Client: An aspartate on a helix of my target, UniProt Q9YBD5, is hydrogen-bonded by both side chains and backbone of a nanobody. How do mutations around this site fare?

The target is: MEGEGLLVRKIRSGVVIDHIPPGRAFTMLKALGLLPPRGYRWRIAVVINAESSKLGRKDILKIEGYKPRQRDLEVLGIIAPGATFNVIEDYKVVEKVKLKLPEESQGVLRCPNPTCITRKEREKAVSKMVLVSQDPPAYRCVYCGTTVMGDEIHDLISP

The starting nanobody is: EVQLVESGGGVVQPGGSLRLSCAASGFWFSIGAMSWVRQAPGKGPEWVSSIHSNSGRTFYADSVKGRFTISRDNSKNTLYLQMNSLRPEDTALYYCAKDFWSWSKHDWSSQGTLVTVSS

In silico complex, binder last:
């Protein structure tokens, strides 16, 4: 059964993120800085809990006019590894990327340990979190050893 | 407009208890971590506690471990801090903050809630 049919009109340009694990679409919008009240500058379509032949259920995001930045693929890969990131131009997919958990994150994932050297403003140390498990996803801080897993990781994405 | 409104402060004797509340509006409370921060007279802000959005995993400053409990009710957009075994050094203006890192650089436009622990 096709869950990705025309539930929402095709967009002329922007981004379509498909095969999002159910329940993560709004987390993605928050991480991209697109949630209200700030995000009303873009035309955004969100499909929640659609049927998916690959996942059973999925979320879908369509963001008209959005131009992805370099860090966006890292951020989105942290939130929804395995999702399909499509860049749309002139109603056509011009680039398709399968999102992945990055092996390491510098500056994007911040350590939640308040005593970590990377949390002290006077120090110049940039956070570095390394992937230590794919399933469940888990990252460890290289400075203090703090480990986070699962959806806790999403709370640690730097704004 | 993001709003954070703290309440529940007051004057209490050493060893007493207080429960602080933070009513949140204007943002997606249920998908972000929350923190408590305090500022004693004449001192800079001090991080007190944080809580994850979903797992409910909590973190505490060493000075409050075992005495304070952070919690949240996502259905009411409310963050709580249960403070037990209060000490005079807990006297401070208490603020709630978004996310883990908001405690040092955030706009403190909210008034906070004053906790005074004195005999």
């Amino acid at each position: 059964m096709e869950g990705e049919g025309l539930l929402v009109r095709k967009i002329r340009s922007g981004v379509v993120i498909d095969h999002i694990p159910p329940g993560r679409a709004f987390t993605m919008l928050k991480a991209l800085g697109l949630l209200p009240p700030r995000g009303y500058r873009w035309r955004i379509a969100v499909v929640i809990n659609a049927e998916s032949s690959k996942l059973g259920r999925k979320d879908i995001l369509k963001i008209e006019g959005y131009k992805p930045r370099q860090r966006d693929l890292e951020v989105l890969g942290i939130i929804a590894p395995g999702a399909t990131f499509n860049v749309i131009e002139d109603y056509k997919v011009v680039e398709k990327v399968k999102l992945k958990l990055p092996e390491e994150s510098q500056g994007v994932l911040r350590c939640p340990n308040p005593t970590c050297i990377t949390r002290k403003e006077r120090e110049k140390a940039v956070s570095k979190m390394v992937l230590v498990s794919q399933d469940p996803p888990a990252y460890r801080c290289v400075y203090c050893g703090t480990t986070v897993m699962g959806d806790e990781i999403h709370d640690l994405i730097s704004p | 407009e993001v709003q954070l409104v703290e309440s529940g402060g007051g004057v209490v004797q050493p060893g007493g208890s207080l429960r602080l509340s933070c009513a949140a509006s204007g943002f997606w409370f249920s998908i972000g971590a929350m923190s408590w921060v305090r500022q004693a007279p004449g001192k800079g802000p001090e991080w007190v506690s944080s809580i994850h959005s979903n797992s409910g995993r909590t973190f505490y400053a060493d000075s409050v471990k075992g005495r304070f409990t952070i919690s949240r009710d996502n259905s009411k957009n409310t963050l709580y801090l249960q403070m037990n075994s209060l000490r005079p050094e807990d006297t401070a203006l208490y603020y709630c903050a978004k996310d883990f890192w908001s405690w040092s650089k955030h706009d403190w436009s909210s008034q906070g809630t004053l906790v005074t622990v004195s005999s």

Consultant: That is the target's D155, numbering each chain sequentially rather than by antibody convention. All structures and binding outcomes here are computed, not measured. Each variant is compared with the parent, the best design so far.

Client: What does I31->H do? The binder's I31 rests against target F26 and K30.

Consultant: It ranks worse, so I31 stays. The model cannot place this variant reliably, but a polar ring probably suits the phenyl ring and the lysine's carbon chain less well.

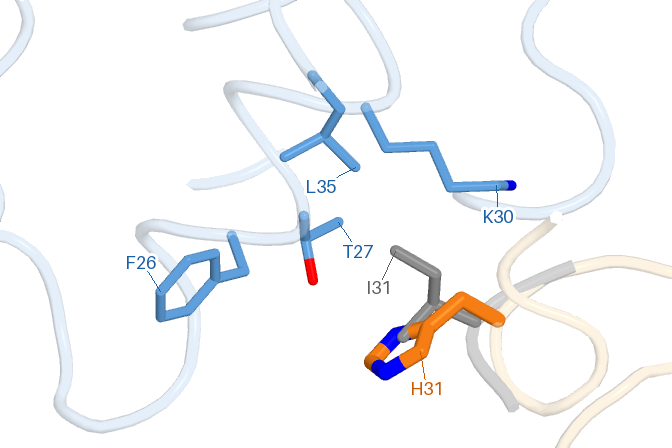
I31->H near target F26, T27, K30 and L35, with the old side chain gray, the new one orange and target residues blue. Here and below, any dashes link polar atoms that lie close in one sampled model; the text counts only contacts that most of the models share.

Client: And S55->R with W101->V? The serine hydrogen-bonds to target E152, and the tryptophan covers target R110, L156 and P159.

Consultant: Predicted affinity is lower, and neither is kept. No dependable pose emerges. Arginine may crowd the site, or valine may cover too little, but their effects cannot be separated.

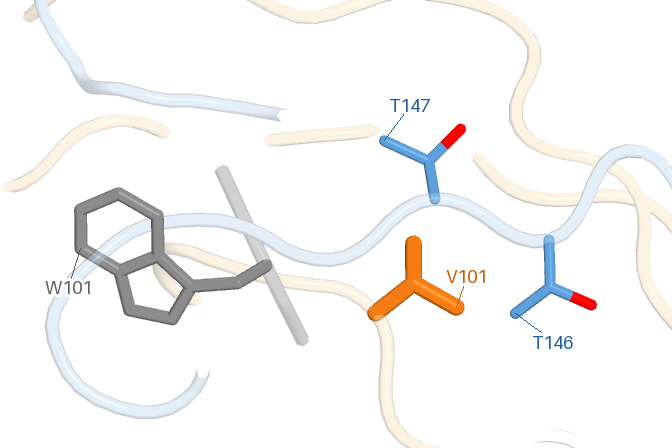
W101->V near target T146 and T147, with the old binder laid onto the new pose.

Client: What about H52->F with S104->K? The histidine contacts target E152 and L156 and hydrogen-bonds to D155; the serine grazes target E121.

Consultant: This variant ranks better and becomes the parent. F52 loses the hydrogen bond but lies against target P112, E152, D155 and L156. K104 meets target E121 and hydrogen-bonds to the backbone of R119. Fuller nonpolar packing or that new bond could be responsible.

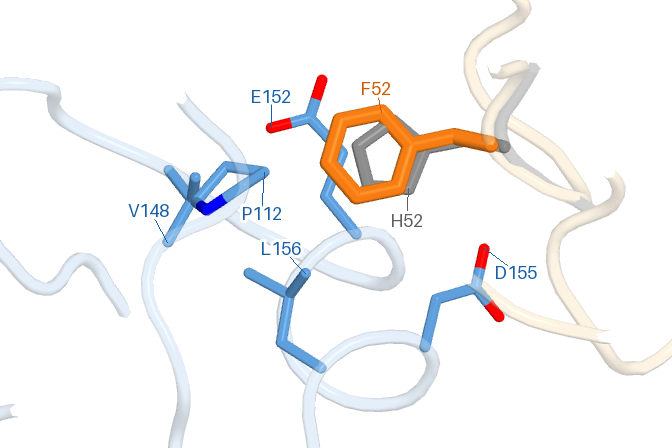
H52->F among target P112, V148, E152, D155 and L156.

Client: The binder's F59 now lies along target loop residues P112, N113 and P114. What happens with F59->L?

Consultant: The ranking hardly moves, so F59 remains. Leucine only brushes target P112, though gains elsewhere, including backbone hydrogen bonds to target K30 and D155, may compensate.

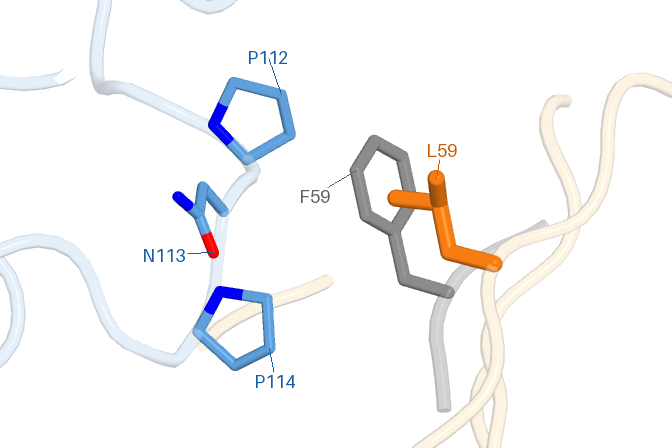
F59->L beside target P112, N113 and P114.

Client: And F59->M, replacing the same ring on that loop?

Consultant: Predicted affinity is about level, and the parent stands. Methionine touches target P112 while other contacts shift. Broad coverage of this loop seems dispensable at this position.

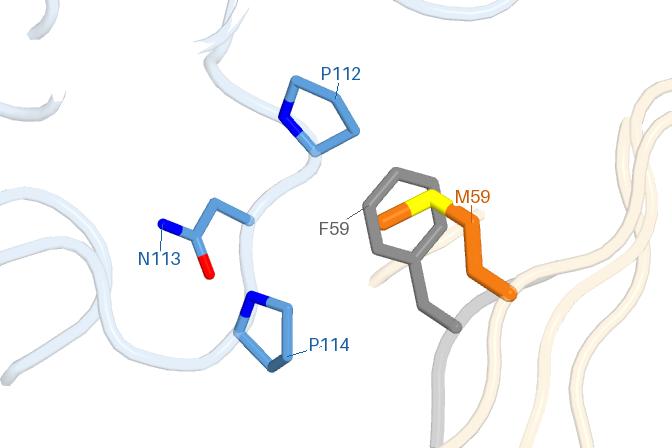
F59->M beside target P112, N113 and P114.

Client: How does R57->Y fare? The arginine forms a salt bridge with target E152 and a hydrogen bond to the backbone of T147.

Consultant: By the model, it is about as likely to bind, so R57 stays. Tyrosine leans on target V148 and E152 and hydrogen-bonds to the backbone of M149, which plausibly offsets the lost interactions.

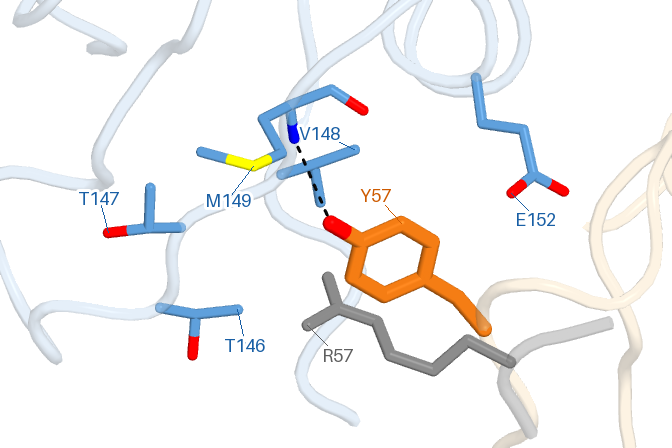
R57->Y near target T146, T147, V148, M149 and E152.

Client: What of W28->L, where the parent's tryptophan sits on target F26 and L35?

Consultant: Predicted affinity increases, and L28 is carried forward. Leucine touches the same residues, so the contacts don't explain the gain. Perhaps a smaller hydrophobic side chain fits this patch more easily.

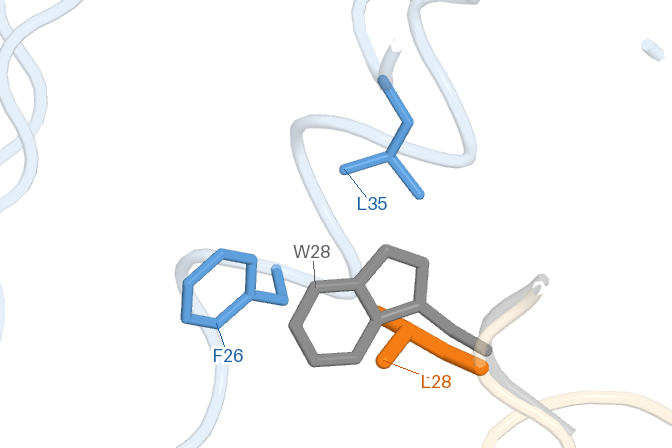
W28->L against target F26 and L35.

Client: In this parent, the binder's K104 has no consistent partner. What does K104->D do?

Consultant: It ranks about the same and is set aside. Aspartate lands near the like-charged target E121, apparently finding nothing to attract it.

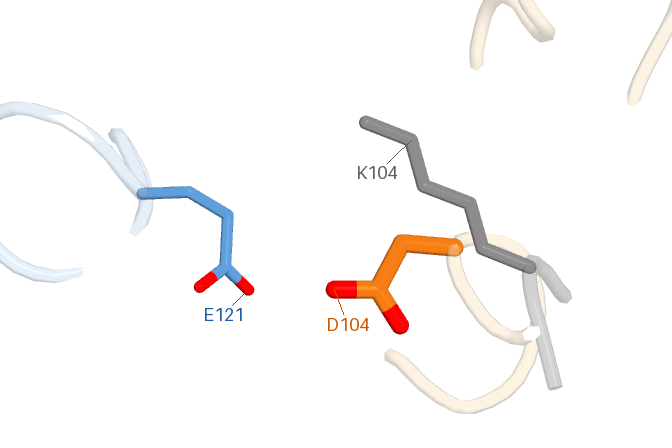
K104->D near target E121.

Client: And S55->N? The serine both touches and hydrogen-bonds to target E152.

Consultant: The model finds this variant less likely to bind, so S55 stays. Asparagine keeps both interactions, but binder R57 loses its bond to the backbone of target T147. The larger side chain may disturb its neighbor.

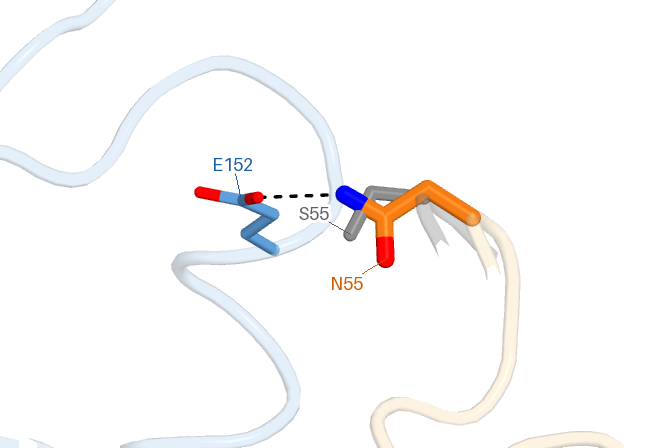
S55->N beside target E152.

Client: What about K104->M, replacing that unpartnered lysine?

Consultant: Predicted affinity is essentially unchanged, and the parent holds. Methionine just skims target E121, suggesting that the positive charge contributes little in this parent.

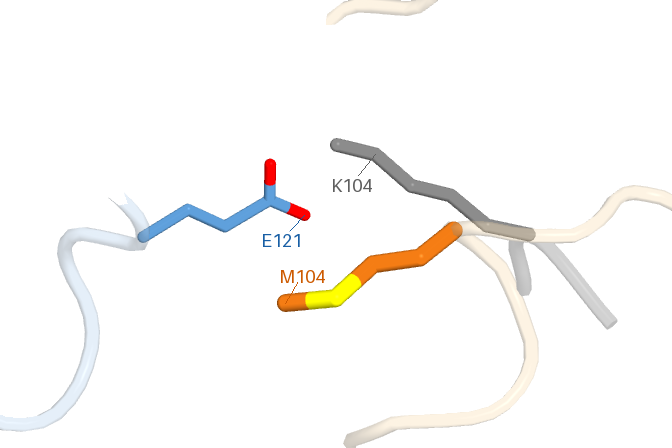
K104->M near target E121.

Client: And K104->E, at the same free lysine?

Consultant: It ranks slightly better and becomes the parent. Glutamate forms salt bridges with target R110 and R119. Being a carbon longer than aspartate, it probably reaches arginines that the shorter acid misses.

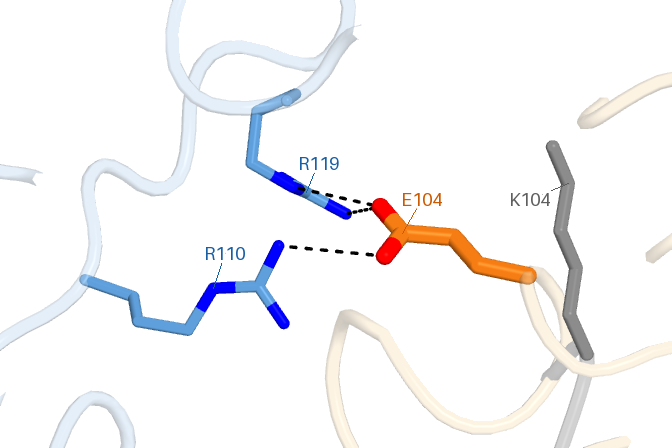
K104->E with target R110 and R119, the old binder laid onto the new pose.

Client: How about F52->W with N54->H? The phenylalanine nestles among target P112, E152, D155 and L156, and the asparagine touches target D151.

Consultant: Predicted affinity decreases sharply, and both are dropped. There is no trustworthy pose to inspect. Tryptophan may overfill the space between loop and helix, but the histidine could also be at fault.

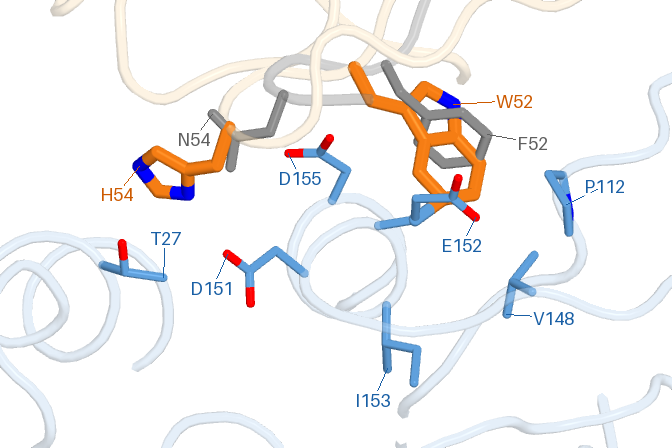
F52->W and N54->H amid target P112, V148, D151, E152 and D155.

Client: What does R57->L do, given the arginine's links to target E152 and the T147 backbone?

Consultant: It ranks far worse, so R57 is retained. The model settles on no convincing pose. Since tyrosine is tolerated, charge alone is an unlikely explanation; leucine lacks the reach and hydrogen-bonding tip that the other two share.

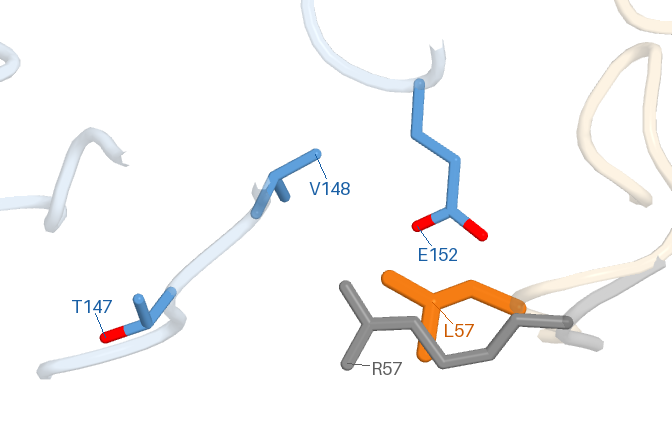
R57->L near target T147, V148 and E152.

Client: And E104->R, where the glutamate pairs with target R110 and R119?

Consultant: Predicted affinity is lower, leaving E104 in place. Arginine contacts target E121 and hydrogen-bonds to the backbone of R119, which probably fails to make up for the lost salt bridges.

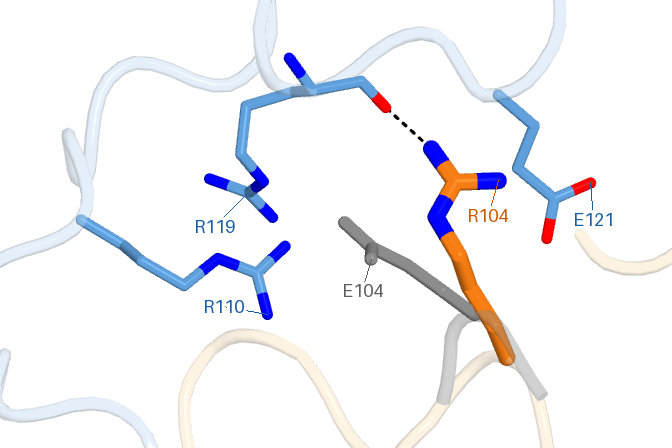
E104->R near target R110, R119 and E121.

Client: Which design ranks best overall?

Consultant: The one carrying W28->L, H52->F and S104->E: EVQLVESGGGVVQPGGSLRLSCAASGFLFSIGAMSWVRQAPGKGPEWVSSIFSNSGRTFYADSVKGRFTISRDNSKNTLYLQMNSLRPEDTALYYCAKDFWSWEKHDWSSQGTLVTVSS

It ranks far better than the start, and its predicted interface is moderately confident.

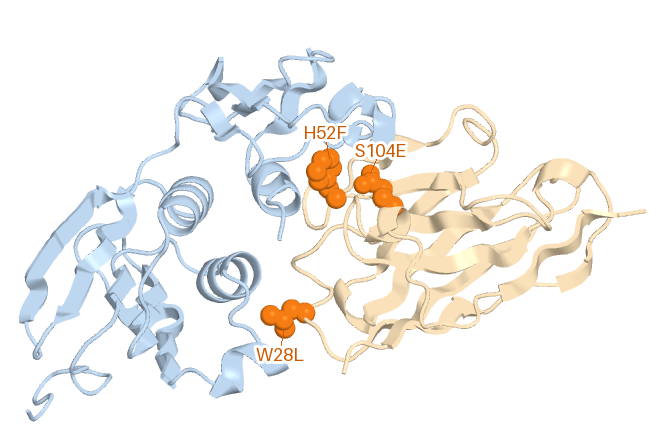
The final complex, with the target pale blue, the binder pale orange and side chains that differ from the start as orange spheres.

Client: So what does this target want from a binder?

Consultant: The predictions favor aliphatic side chains at binder positions 28 and 31, against the target's F26 patch. The best design also places F52, F100 and W101 around target P112 and L156, and binder S53 hydrogen-bonds to target D155, though no variant isolates their contributions. Binder position 59 accepts phenylalanine, leucine or methionine.

Near target E152, the model prefers a small serine at binder position 55 and a long hydrogen-bond donor, arginine or tyrosine, at 57. At binder position 104, a glutamate reaching target R110 and R119 has a slight edge. The predictions argue against histidine at 31, asparagine at 55, arginine at 104 and especially leucine at 57, as well as the pairings S55->R with W101->V and F52->W with N54->H.